The target is the PerC transcriptional activator from Yersinia.

Target sequence: MDWRSKKYLTDKLAEALERKGMWRRAARRWLEVFDNAHDEKVREAAARRRDYCQRRVTDFFKGD

Starting binder sequence: GVEAELAELVAVGEAQGINSRGFEALKDLAGWATLDIRRARRGRSSRRRARRLLRLLRRALRAFLRRVSDPRVKAQVRRTLRAIRRYLRSN

Every structure here is computed, and every statement about binding is drawn from those predictions rather than from measurement.

## Step 1: Position 21

Changing the binder's arginine 21 to glutamate is predicted to diminish binding. Arg21, in the second helix, lies against the target's Phe60, and Glu21 does too, so the contacts alone don't explain the drop. Reversing the charge may be unfavorable in these surroundings. The starting design remains the template, meaning the best design so far, on which the next step builds.

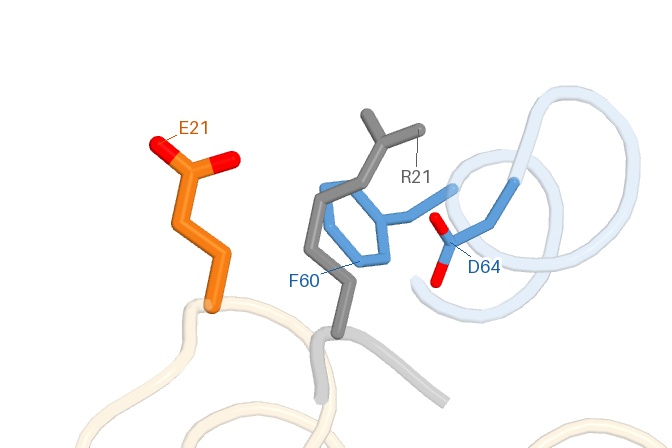
Arginine 21 to glutamate near the target's Phe60 and Asp64, with the old side chain in gray, the new one in orange and target residues in blue. These views use one predicted model apiece and draw its polar contacts as dashes; the text follows the consensus of the predictions, so the two can differ.

## Step 2: Positions 32 and 56

Replacing tryptophan 32 with glutamate and leucine 56 with serine gives a design predicted to bind far worse. In the template, Trp32 in the second helix rests on the target's Ala27, Gln54 and Val57, while Leu56 in the third helix meets its Arg55 and Thr58. With both replaced, the binder can no longer be placed reliably on the target. Trading large hydrophobic side chains for smaller polar ones probably gives up buried surface, though this step cannot divide the blame. Neither replacement is kept.

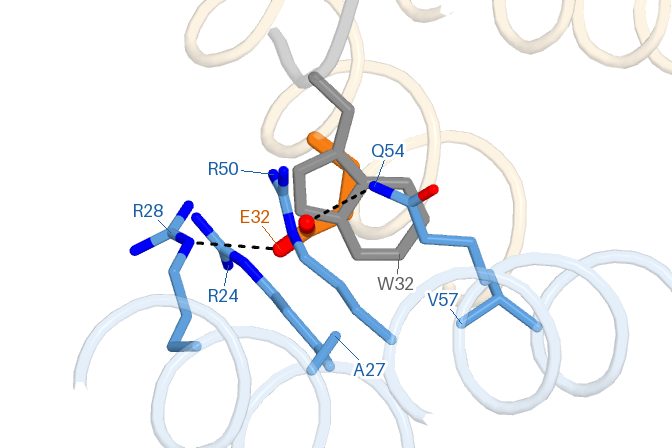
Tryptophan 32 to glutamate, with the target's Arg24, Ala27, Arg28, Arg50, Gln54 and Val57.

## Step 3: Position 39

Arginine 39 to tyrosine is predicted to diminish binding sharply. The binder's Arg39, in the second helix, forms a salt bridge with the target's Asp35, which a neutral tyrosine cannot do. The modelled complex becomes too uncertain to show where the ring goes. One reading is that the template, as it stands, depends on that charge pair to hold its position. Arg39 stays.

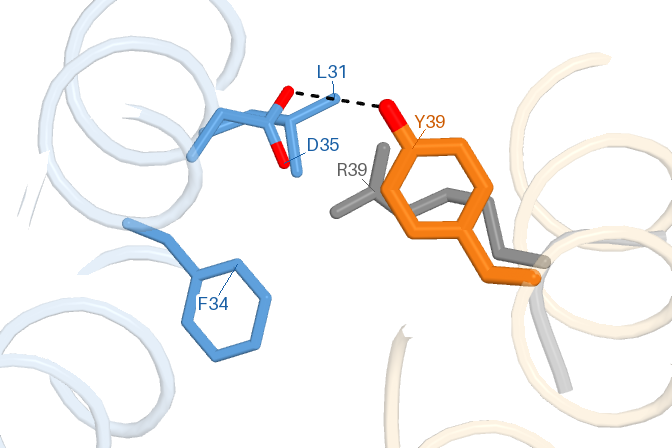
Arginine 39 to tyrosine beside the target's Leu31, Phe34 and Asp35.

## Step 4: Position 35

With leucine 35 changed to isoleucine, the binder is predicted to bind worse. Both side chains only graze the target's Leu31 and Arg50 from the second helix, so the contacts offer no explanation for the difference. The template keeps its leucine.

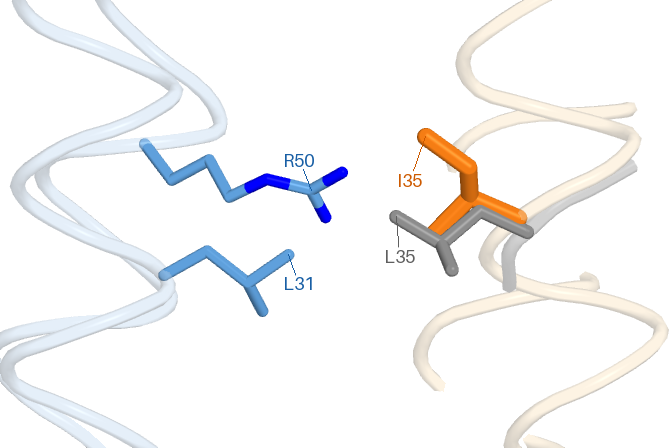
Leucine 35 to isoleucine near the target's Leu31 and Arg50.

## Step 5: Position 56

Leucine 56 to glycine is predicted to diminish binding greatly. The binder's Leu56 sits against the target's Arg55 and Thr58, and without it no dependable binding arrangement emerges. Glycine leaves no side chain to cover that surface, and its flexibility tends to destabilize helices, so both the interface and the third helix may suffer. The replacement is dropped.

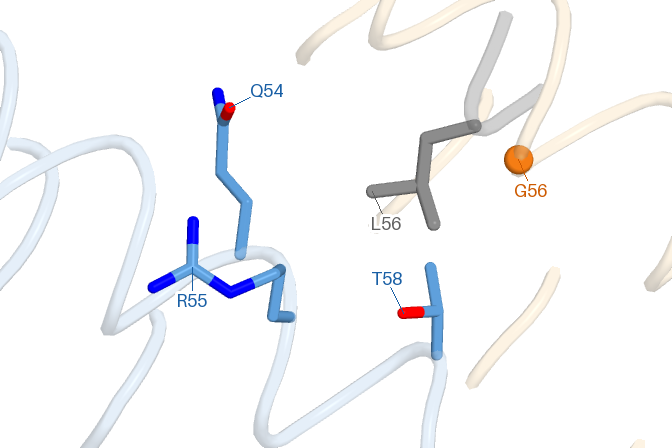
Leucine 56 to glycine, with the target's Gln54, Arg55 and Thr58.

## Step 6: Position 32

A design carrying tryptophan 32 to glutamine is predicted to bind much worse. The binder's broad indole ring spans the target's Ala27, Gln54 and Val57, whereas with glutamine the docking is uncertain. Glutamine is uncharged, so the glutamate's charge in step 2 need not have been the problem. Losing the large, flat, mostly nonpolar ring is an explanation that fits both results. Trp32 remains.

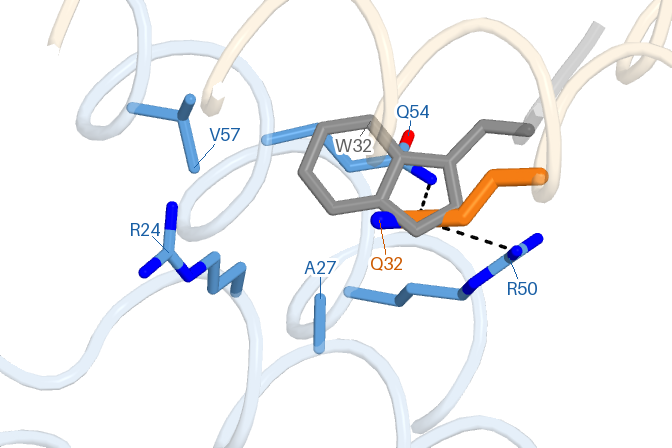
Tryptophan 32 to glutamine among the target's Arg24, Ala27, Arg50, Gln54 and Val57.

## Step 7: Position 45

Serine 45 to phenylalanine is predicted to boost binding. This position lies in the loop between the binder's second and third helices, where serine hardly reaches the target's Phe34. The new phenylalanine packs against it, and burying one aromatic ring against another is the likely source of the gain. The binder's Ala25 loses its contact with the target's Phe61, but the balance is favorable, and the Phe45 design becomes the template.

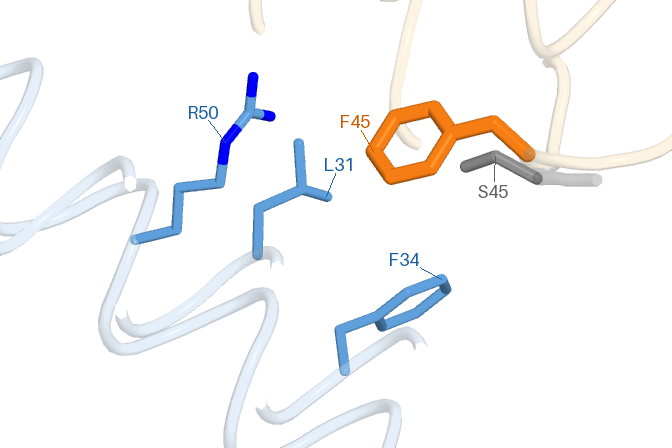
Serine 45 to phenylalanine, with the target's Leu31, Phe34 and Arg50.

## Step 8: Positions 39 and 56

Together, arginine 39 to glutamate and leucine 56 to serine are predicted to diminish binding severely. The first puts a negative charge where the binder had paired with the target's acidic Asp35. The second removes a leucine that in this template lies on the target's Gln54, Arg55 and Thr58. The resulting complex is too uncertain for new contacts to be read. Charge repulsion and lost packing are both plausible causes, and the pair is discarded.

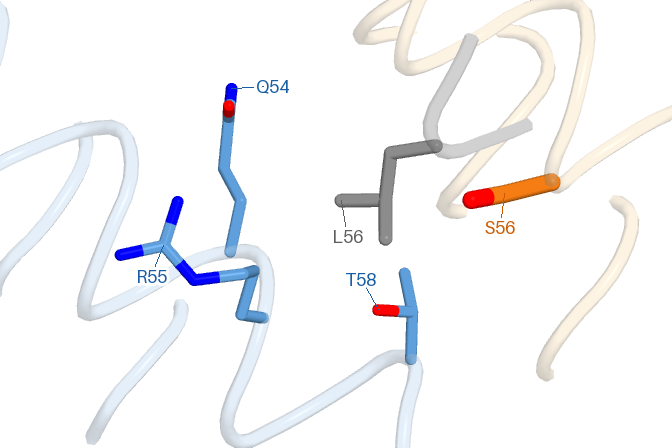
Leucine 56 to serine next to the target's Gln54, Arg55 and Thr58.

## Step 9: Position 21

The binder is predicted to bind worse after arginine 21 is changed to isoleucine. Ile21 keeps the contact with the target's Phe60, while farther away the binder's Arg48 loses a salt bridge to the target's Glu44. Whether that distant change causes the drop is unclear, but simply offering Phe60 a more hydrophobic neighbor brings no predicted benefit. The template is unchanged.

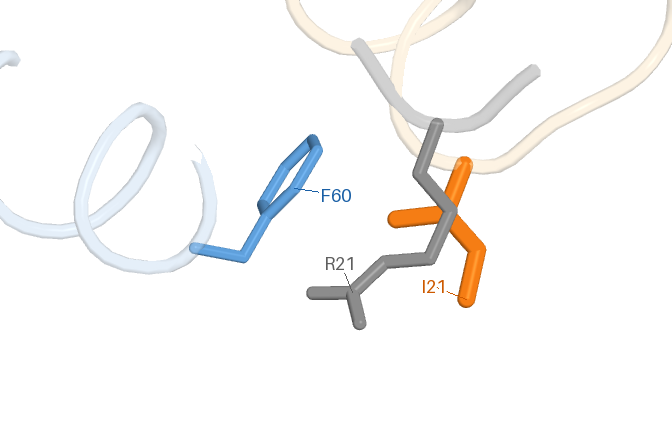
Arginine 21 to isoleucine beside the target's Phe60.

## Step 10: Position 44

Swapping arginine 44 for lysine is predicted to boost binding. This loop residue, next to the binder's Phe45, only brushes the target's Phe34 before and after, and the positive charge is preserved. Nothing in the contacts accounts for the improvement. Lys44 joins Phe45 in the template.

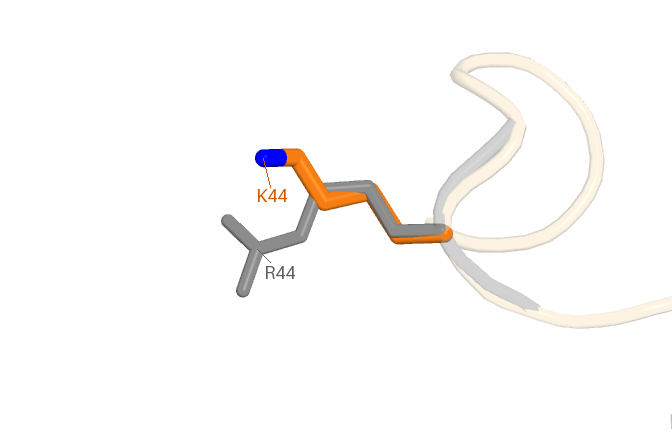
Arginine 44 to lysine, with no target residue close enough to be drawn.

## Step 11: Positions 21 and 45

Combining arginine 21 to tyrosine with phenylalanine 45 to leucine yields a design predicted to bind far worse. Tyr21 still meets the target's Phe60, and Leu45 still meets its Phe34. Elsewhere, the binder's Arg48 loses its salt bridge to the target's Glu44, and the binder's Arg49 parts from the target's Phe34 and Glu40. Leucine may cover Phe34 less well than an aromatic ring does, but position 21 has also been sensitive to change, so neither replacement can be singled out. Both are dropped.

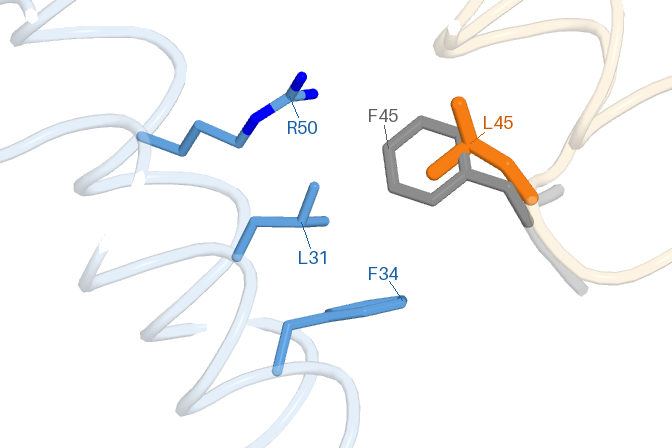
Phenylalanine 45 to leucine, with the target's Leu31, Phe34 and Arg50.

## Step 12: Positions 21 and 25

Arginine 21 to glutamate, paired with alanine 25 to lysine, is predicted to boost binding. Glu21 remains on the target's Phe60. One helical turn along, Ala25 had only skimmed the target's Val57 and Phe61, whereas Lys25 lies across Val57, Phe60 and Phe61. Lysine's long hydrocarbon stem can cover a nonpolar patch while its charged tip stays in water.

The rest of the interface adjusts. The binder's Leu29 gains contact with the target's Val57, its Leu53 reaches the target's Gln54, and its Arg49 forms a salt bridge with the target's Asp51. The Arg48 and Arg49 contacts lost in step 11 disappear here too, so they seem dispensable.

Glu21 alone was unfavorable in step 1, which points toward Lys25 as the helpful change. However, Lys25 is not tested alone, the template has since changed, and opposite charges four residues apart can stabilize a helix together. Both replacements enter the template.

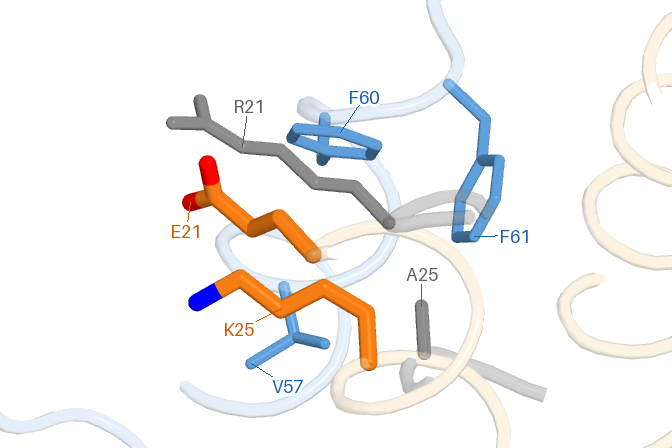
Alanine 25 to lysine and arginine 21 to glutamate, with the target's Val57, Phe60 and Phe61.

## Step 13: Positions 22 and 39

With glycine 22 changed to alanine and arginine 39 to tyrosine, the design is predicted to bind better. Gly22, in the second helix, made only glancing contact with the target's Phe60 and Phe61. Ala22 sets a methyl group against them, and alanine also suits a helix better. Tyr39 gives up the salt bridge to the target's Asp35 but hydrogen bonds to that residue instead, while packing against it and the target's Leu31 and Phe34. In addition, the binder's Lys44 settles onto Phe34, and its Arg49 lies closer against the target's Asp51.

The same tyrosine was predicted to be very damaging in step 3, so its effect appears to depend on context. Phe45, Lys25 or the accompanying Ala22 may now steady the complex enough for the ring to find its place. The gain belongs to the pair, and both are carried forward.

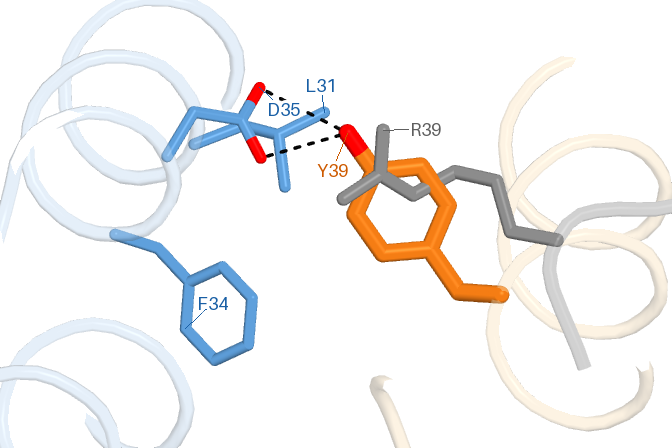
Arginine 39 to tyrosine, shown with the target's Leu31, Phe34 and Asp35.

## Step 14: Position 36

Aspartate 36 to histidine is predicted to diminish binding substantially. From the second helix, the binder's Asp36 makes a salt bridge with the target's Arg50. His36 instead hydrogen bonds to Arg50 and Gln54. The binder's Leu35 gains packing on the target's Leu31, but its Lys44 and Arg52 lose their packing on the target's Phe34 and Asp51, respectively. Hydrogen bonds from a largely neutral histidine seem a poor substitute for a negative charge facing Arg50. Asp36 stays.

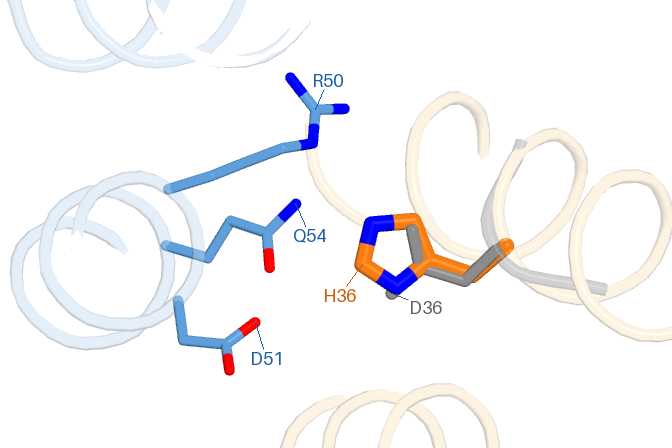
Aspartate 36 to histidine near the target's Arg50, Asp51 and Gln54.

## Step 15: Position 35

Leucine 35 to valine leaves predicted binding about the same. Like leucine, valine makes only marginal contact with the target's Leu31 and Arg50. Valine and isoleucine both branch close to the backbone, so branching alone is a weak explanation for step 4, although that step used an earlier template. Leu35 is retained.

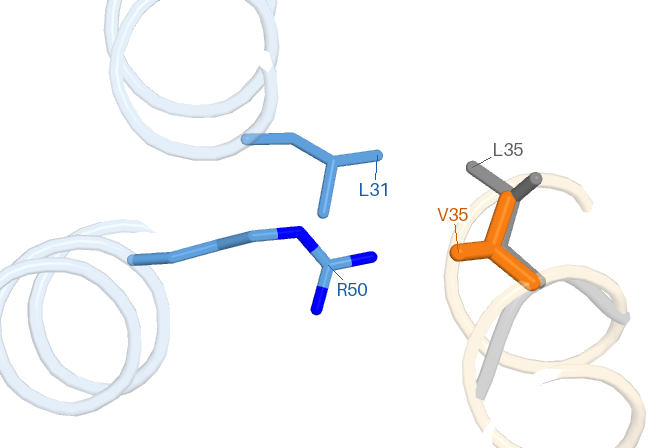
Leucine 35 to valine, with the target's Leu31 and Arg50.

## Step 16: Position 72

Changing arginine 72 to threonine makes no appreciable difference to predicted binding. The position is in the binder's fourth helix, and neither side chain keeps any consistent contact with the target. The binder's Lys44 slips off the target's Phe34 without evident cost, suggesting that this contact is minor. The replacement is not adopted.

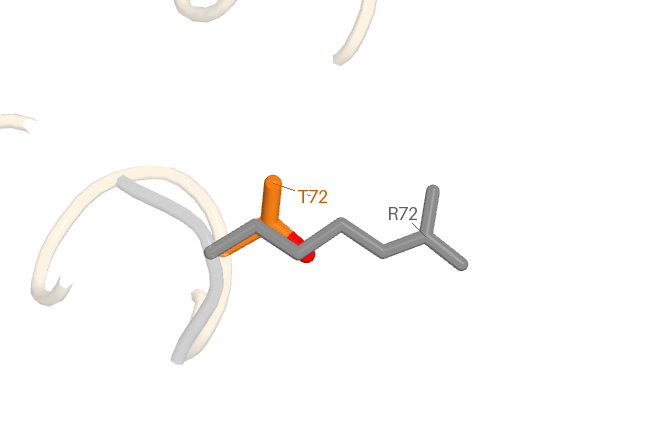
Arginine 72 to threonine, with no target residue near enough to show.

## The resulting design

The best design is the one from step 13, carrying Glu21, Ala22, Lys25, Tyr39, Lys44 and Phe45. It is predicted to bind far better than the starting design, and its interface is modelled with confidence.

Final binder sequence: GVEAELAELVAVGEAQGINSEAFEKLKDLAGWATLDIRYARRGKFSRRRARRLLRLLRRALRAFLRRVSDPRVKAQVRRTLRAIRRYLRSN

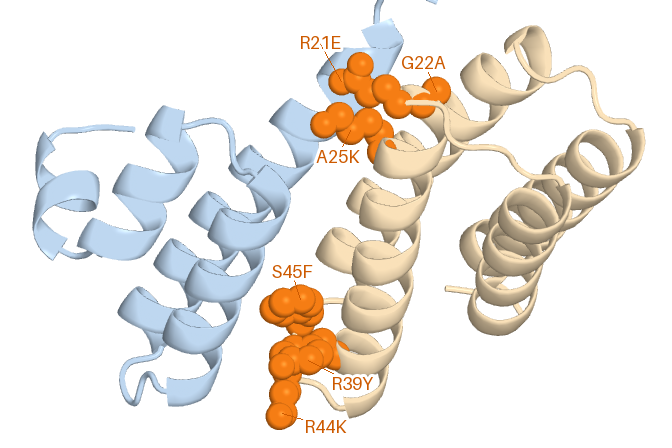
The whole final complex, with the target in pale blue, the binder in pale orange and the side chains that differ from the start as orange spheres.

## What this target wants from a binder

The predictions favor keeping a large aromatic side chain at binder position 32, over the target's Ala27, Gln54 and Val57, and a hydrophobic leucine at 56, against its Thr58. They also favor covering the aromatic patches on either side. At the target's Phe60 and Phe61, the preferred design places a small alanine at 22 and a long lysine at 25, supported by Glu21 and Leu26. At the target's Phe34, it places phenylalanine at 45 and tyrosine at 39, the latter also hydrogen bonding to the target's Asp35.

Among the charges, the predictions most clearly favor an aspartate at binder position 36 opposite the target's Arg50. The final model also pairs the binder's Asp28 with the target's Arg24, and the binder's Arg49, Arg52 and Arg67 with acidic residues among the target's Glu44, Asp51 and Asp64, though none of these binder positions is varied.

The predictions argue against smaller polar side chains at 32, against stripping the side chain from 56, and against giving up the negative charge at 36. They also caution against moving Glu21 or Tyr39 into another design on their own, since each is favored only in combination with other replacements.